# Shaping a nanobody against ribosomal protein L22 like 1

The target, ribosomal protein L22 like 1 from Amniota: SLIARQAFKMAPKKDKKPKKSTWKFNLDLTHPVEDGIFDSGNFEQFLREKVKVNGKTGNLGNVVHIERFKNKIIVVSEKQFSKRYLKYLTKKYLKKNNLRDWLRVVASDKETYELRYFQISQDEDESESED

The starting binder, a nanobody of 122 residues: ELQLVESGGGLVQAGGSLTVSCAASGRTSSIAIMAWSRQAPGKERELVAGIIGDTKPNYADTVKGRFTISRDNAKNTLYLQMNSLKPEDTAMYYCAALLKATSSGPINQHYWGQGTQVTVSG

In silico complex, binder last:
């Protein structure tokens, strides 16, 4: 597993790549999927089609792995991949599917976003610019 | 097709109470969320209260403690009981609905009514 591989990293040679070579992020879709509002399979397919690798969509190869487990999407990348980029794509999906007024993308921890309902608070997106 | 018709708006004095209603007809079994939105003159439309399924109300901070949303599934009617009304509650109140996702149509459909005017004087 990814964790087991990283557990054996010791004092690497000077010419090795940066310490972190794998990026992992989660999207927790549990509540809207259970309530019948969100199609996690359709969203998974959207991500597979829209994530760019080397500036090109549809180019995941062995670089980006997208997995759906229960009501979560797990994204693992062997190339640098920002949490903010995942948020951007998720917001794009929500807008395309008439969900932007009803669902917000909220960080629940360092590696996880969650879809939350009907957030009227103004502080979610005021400090972030995705475009 | 889903149709939403609001009623119950009117003129009320500050501190008063009013209930607005939204009757839904058509594809009502597909409704996942119902909500009230409002638009005051010169302002953007804002969500005021919503109910997910039939049990989980959510409210804007500006109306918490004063407004109560409820849904009568037998009559397919959404209600907004408004108490302790203030002049700043004056707005056109719109009913909104979001339908459940389907495997044959992944884009969620949403619907809005024509609105009912609430005017709070004093």
């Amino acid at each position: 597993s990814l964790i087991a591989r990283q557990a054996f990293k010791m004092a690497p040679k000077k010419d090795k790549k940066p310490k972190k070579s794998t990026w992992k992020f989660n999207l927790d879709l549990t509540h809207p999927v259970e309530d019948g509002i969100f199609d996690s399979g359709n969203f998974e397919q959207f991500l597979r089609e829209k994530v760019k690798v080397n500036g090109k969509t549809g180019n995941l190869g062995n670089v980006v792995h997208i997995e759906r487990f229960k009501n979560k999407i797990i994204v693992v990348s062997e190339k640098q991949f920002s949490k903010r980029y995942l948020k951007y794509l998720t917001k794009k999906y929500l807008k395309k599917n008439n969900l932007r007024d009803w669902l917000r993308v909220v960080a629940s921890d360092k590696e996880t976003y969650e879809l939350r309902y009907f957030q009227i608070s103004q502080d979610e997106d005021e400090s972030e610019s995705e475009d | 097709e889903l149709q939403l018709v609001e009623s119950g708006g009117g003129l009320v004095q500050a501190g008063g109470s009013l209930t607005v209603s939204c009757a839904a007809s058509g594809r009502t079994s597909s409704i996942a969320i119902m909500a009230w939105s409002r638009q005051a003159p010169g302002k953007e439309r804002e969500l005021v209260a919503g109910i997910i399924g039939d049990t989980k109300p959510n409210y804007a901070d500006t109306v918490k403690g004063r407004f109560t949303i409820s849904r009568d599934n037998a009559k397919n009617t959404l209600y907004l009981q408004m108490n302790s009304l203030k002049p700043e509650d004056t707005a056109m109140y719109y009913c909104a609905a979001l339908l459940k996702a389907t495997s044959s149509g992944p884009i969620n459909q949403h619907y809005w009514g024509q609105g009912t005017q609430v005017t709070v004087s004093g």

The site on the target combined a mostly loop-shaped stretch from D35 to N42, a stretch from N97 to W102, and the aromatic pair Y117 and F118. Residue numbers run sequentially along each chain and follow no antibody scheme. All structures and binding outcomes were predicted by computation, and none was measured. Each step made one or more swaps in the parent sequence, meaning the best design up to that point.

## The binder around target I37 and L99

Step 1 combined A32Y in CDR1 with N108H in CDR3. Binder A32 had rested against target I37, while N108 had hydrogen-bonded with target I37, N97 and N98 and touched L99. The variant was predicted to bind far more weakly. It could not be placed reliably on the target, leaving no new contacts to interpret. Either larger side chain might have crowded the interface.

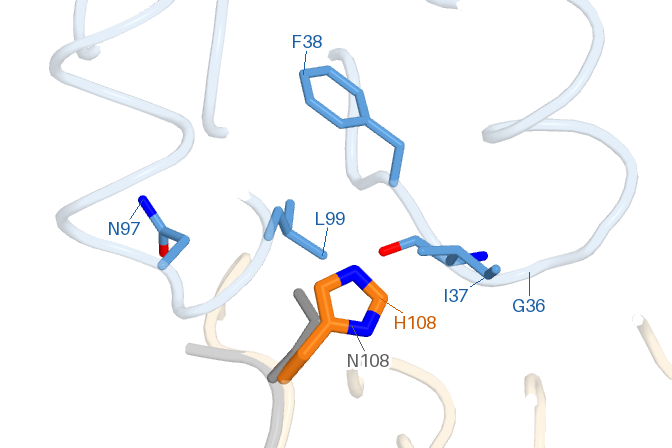
N108H laid onto the parent's pose near target I37, N97 and L99, with the old side chain gray, the new one orange and target residues blue. Throughout, dashed lines are the polar contacts of just the one model drawn; the text goes by what most predictions agree on, which may be fewer bonds.

Step 2 made L98M, at a CDR3 leucine nestled among target I37, L99 and W102. This swap was predicted to diminish binding. Methionine reached the same residues, and binder H110 gained a hydrogen bond to the target N98 backbone, but binder A60, P106 and I107 lost touch with target I120, N42 and N97, respectively. Branched leucine may have seated the binder better than flexible methionine did.

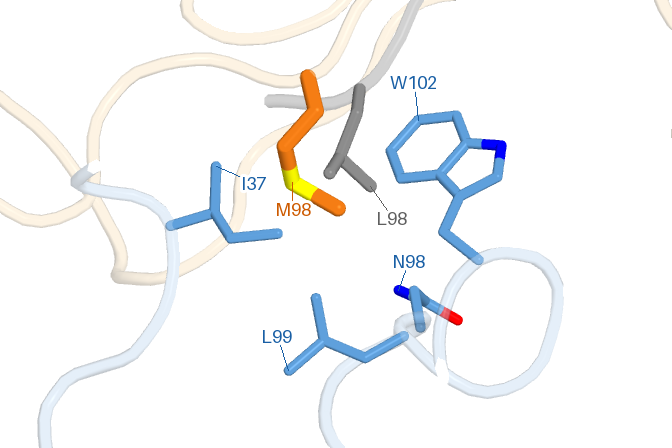
L98M among target I37, N98, L99 and W102.

Step 3 paired A101I with S104G, both in CDR3. Binder A101 had touched target I37 and shared a backbone hydrogen bond with G36, whereas S104 had no lasting partner. The pair was predicted to boost binding, and both swaps entered the parent sequence. I101 kept alanine's contacts and also reached target F38 and D39, although binder A60 left target I120. Covering more of the target loop with a hydrophobic side chain was a plausible cause, but S104G could also have contributed.

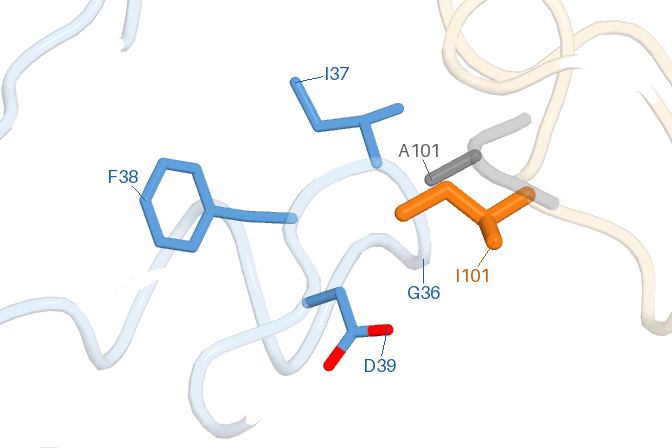
A101I beside target G36, I37, F38 and D39.

## CDR1 against target W102 and Y117

Step 4 tried I33L, where the binder's isoleucine lay against target W102 and Y117. The variant was predicted to bind more weakly, so I33 stayed. Leucine touched the same aromatic residues, and the contacts did not explain the difference. Moving the side chain's branch point may have subtly altered its fit.

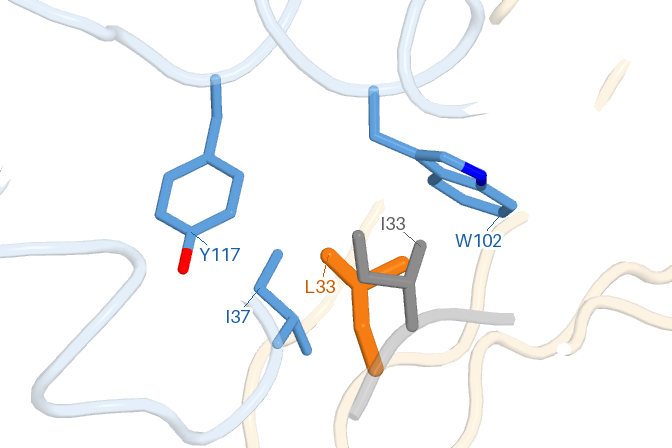
I33L with target I37, W102 and Y117.

## CDR3 and its neighbours along the target loops

Step 5 made N108G. In the parent sequence, binder N108 hydrogen-bonded to the backbone of target I37 and leaned on target N97 and L99. The swap was predicted to boost binding and was carried forward. G108 only grazed target N97, N98 and L99, but its neighbour I107 now reached target L99. Glycine's small size or backbone freedom probably let CDR3 settle in a way that outweighed the lost hydrogen bond.

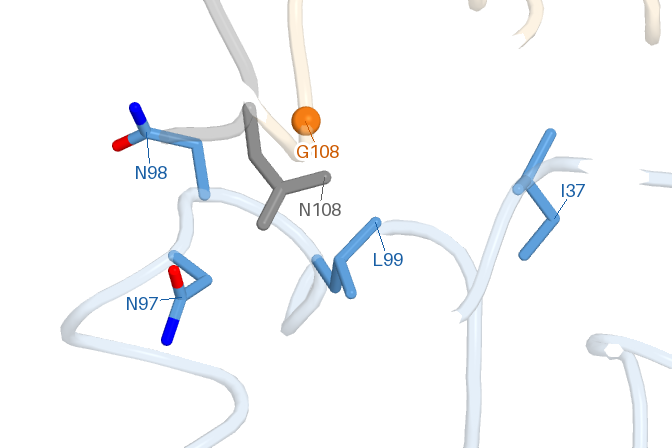
N108G near target I37, N97, N98 and L99.

Step 6 brought together A35M, I101M and G108H. Binder A35, in CDR1, had touched target W102, I101 had covered target G36 to D39, and G108 had skimmed target N97 to L99. This design was predicted to bind far more weakly. Both methionines kept their predecessors' contacts, and H108 hydrogen-bonded to the target I37 backbone while touching N97 and L99. However, binder L98 and I107 lost target L99, and I107 also lost N97. Histidine may have displaced its neighbours, though its effect was not isolated.

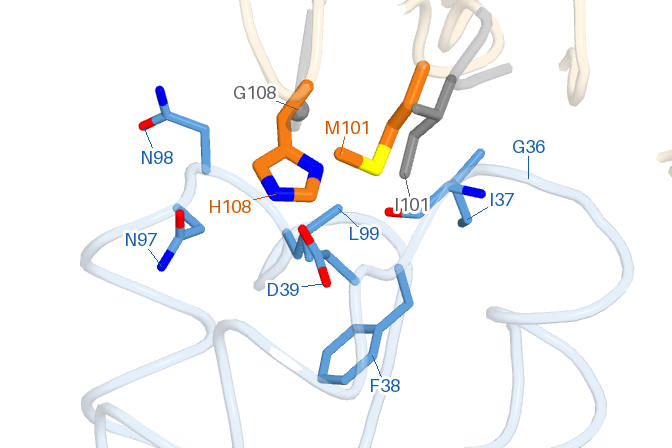
I101M and G108H with target G36 to D39 and N97 to L99.

Step 7 combined A35K, L99N and I101Y. Binder A35 had met target W102, the binder's own L99 had brushed target I37, and I101 had lain along target G36 to D39. The swaps were predicted to diminish binding greatly. The nanobody sat differently: K35 formed a salt bridge with target D35 and a hydrogen bond to the E34 backbone, Y101 moved to target Y117 and F118, and N99 had no regular partner. A charge beside tryptophan, or a bulky ring at binder position 101, may have disfavored the earlier arrangement.

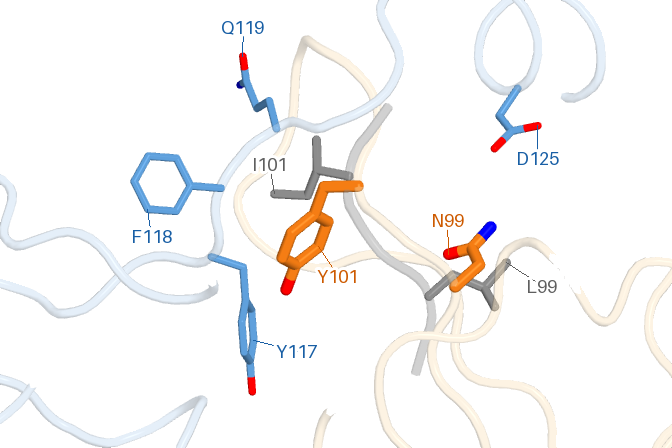
I101Y and L99N, with the parent laid onto the new pose near target Y117, F118, Q119 and D125.

## CDR2 and CDR3 across the aromatic face

Step 8 made I52V and P57D in CDR2, along with A96D in CDR3. Binder I52 had contacted target D35 and Y117, P57 had no consistent contact, and A96 had sat against target W102. The variant was predicted to bind more weakly. V52 and D96 kept the same partners and D57 found none, while binder I107 lost target L99. Stripping water from a charged aspartate beside W102 was one possible cost, inseparable here from the other swaps.

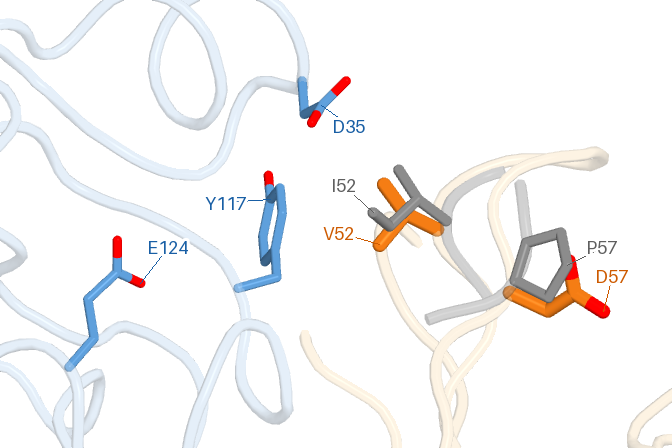
I52V and P57D near target D35, Y117 and E124.

Step 9 paired N58L with L99F. Binder N58, in CDR2, had rested on target F118, and binder L99 had lightly touched target I37. Predicted binding was essentially unchanged, and the parent sequence was retained. L58 contacted target Y117 instead, while F99 only skimmed target G36 and I37. Exchanging one aromatic partner for another apparently offered little.

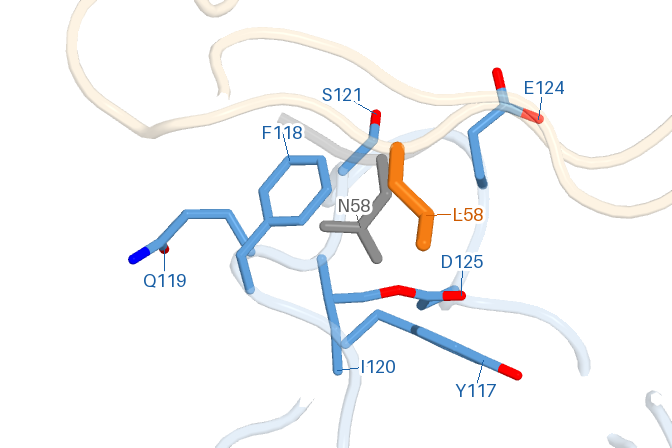
N58L beside target Y117, F118 and nearby residues.

Step 10 introduced A35V, Y59H and G108F. Binder A35 had touched target W102, Y59 had no stable contact, and G108 had lain just within reach of target N97 to L99. The combination was predicted to bind much more weakly, and no dependable bound arrangement emerged. A phenyl ring could have overfilled the space at position 108, although the other swaps might have mattered too.

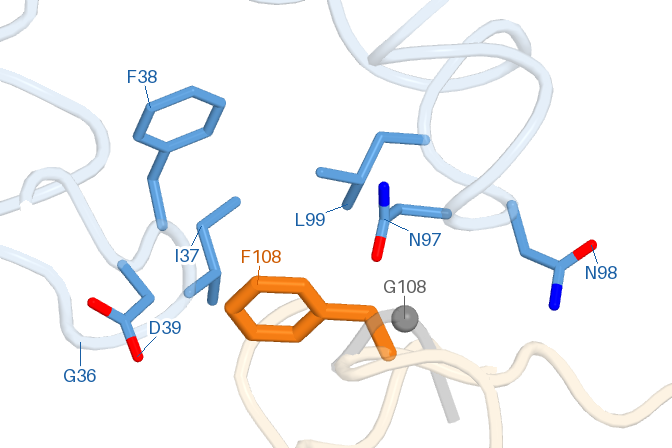
G108F with target G36 to D39 and N97 to L99.

Step 11 combined G50S, I101V and G108R. Binder G50 had grazed target F118, I101 had spanned target G36 to D39, and G108 had brushed target N97 to L99. These swaps were predicted to diminish binding sharply. The binder's placement was too uncertain to assign contacts. Crowding by arginine would have fitted the earlier results at position 108, but was only one candidate.

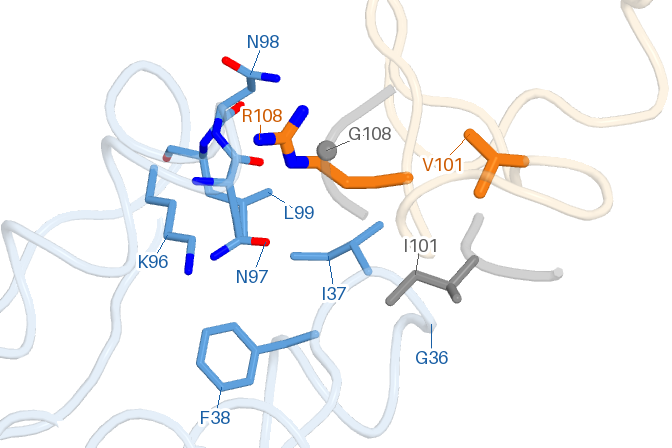
I101V and G108R laid onto the parent's pose near target G36 to F38 and K96 to L99.

Step 12 made N58L, L99F and H110A. Binder N58 had touched target F118, and binder L99 had grazed target I37. H110, in CDR3, had lain against target N98 and W102, hydrogen-bonding to both. The design was predicted to bind more tightly, and all three swaps joined the parent sequence.

L58 rested on target F118, and F99 remained marginal. A110 gave up the hydrogen bonds but still touched target W102, which binder framework residue W112 now reached as well. Since the other two swaps had been neutral together in step 9, H110A appeared to make the difference in this background. The smaller side chain probably let the two tryptophans meet.

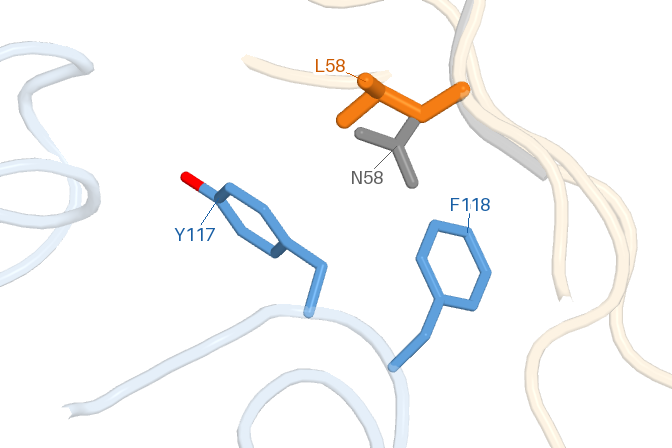
N58L beside target Y117 and F118, with the parent laid onto the new pose.

## The target's G36 to D39 loop and its surroundings

Step 13 made I101G alone. Binder I101 had shared a backbone hydrogen bond with target G36 and covered I37, F38 and D39. The variant was predicted to bind far more weakly and had no trustworthy placement on the target. This single swap suggested that isoleucine anchored CDR3 through its hydrophobic surface, its restraint on the backbone, or both.

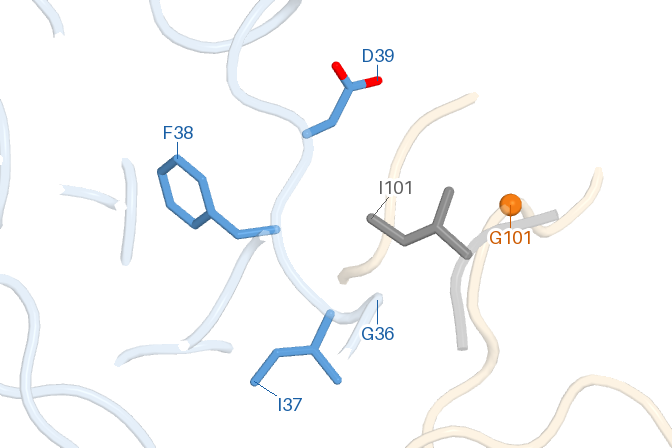
I101G beside target G36, I37, F38 and D39.

Step 14 combined L58Y, L98D and G108R. Binder L58 had met target F118, L98 had bridged target I37 and W102, and G108 had skimmed target N97 to L99. The swaps were predicted to diminish binding severely, and the modelled complex was too uncertain to interpret. Aspartate in a hydrophobic setting and arginine in place of glycine were both plausible causes.

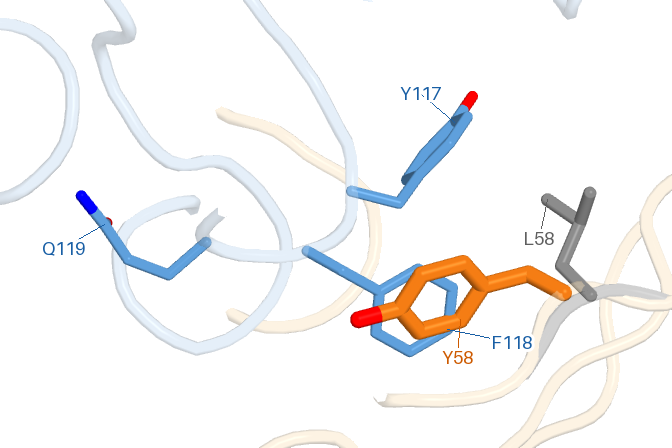
L58Y laid onto the parent's pose near target Y117, F118 and Q119.

Step 15 made T55S, I101G and G108Q. Binder T55 had no persistent contact, I101 had covered target G36 to D39, and G108 had lightly met target N97 to L99. The variant was predicted to bind much more weakly. S55 found no partner, and G101 retained only the backbone bond to target G36. Q108 hydrogen-bonded with target I37 and N98 and touched L99, but binder I107 lost target N42 and N97, and A110 lost W102. The added hydrogen bonds apparently could not make up for the lost packing.

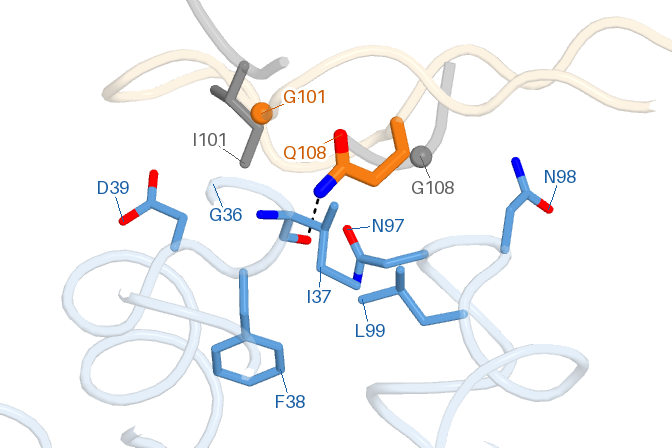
G108Q and I101G with target G36 to D39 and N97 to L99.

## The whole interface

The best design came from step 12 and carried N58L, L99F, A101I, S104G, N108G and H110A. It was predicted to bind far more tightly than the starting nanobody, and its interface was modelled with confidence.

Its sequence: ELQLVESGGGLVQAGGSLTVSCAASGRTSSIAIMAWSRQAPGKERELVAGIIGDTKPLYADTVKGRFTISRDNAKNTLYLQMNSLKPEDTAMYYCAALFKITSGGPIGQAYWGQGTQVTVSG

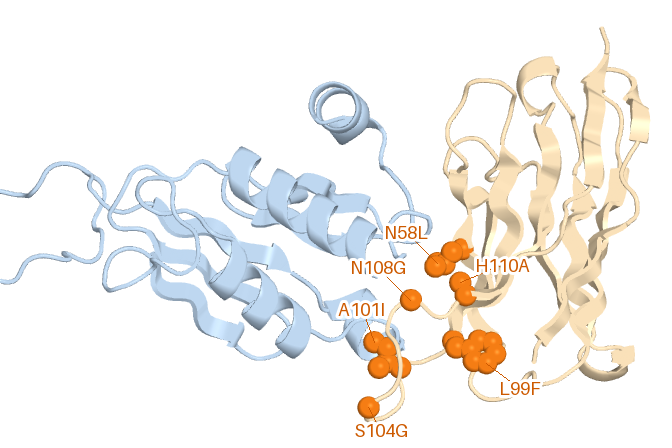
The final complex, with the target pale blue, the binder pale orange and side chains that differ from the start as orange spheres.

The predictions favored branched hydrophobic side chains at the main contacts: binder I101 along target G36 to D39, L98 between target I37 and W102, and I33 against target W102 and Y117. Binder I107 covered target N42, N97 and L99, while L47, I52, L58 and A60 lined the target's Y117 and F118 patch. The framework also supplied W112 against target W102 and a salt bridge from R45 to target D101, though neither binder residue was varied.

Beside these contacts, the predictions favored small residues, glycine at binder position 108 and alanine at 110, even at the expense of hydrogen bonds. They disfavored removing the side chain at 101, and even the conservative swaps I33L and L98M. Bulk at binder positions 35 and 108 and charge at 35, 96 or 98 also looked best avoided, although that evidence came mostly from combined swaps.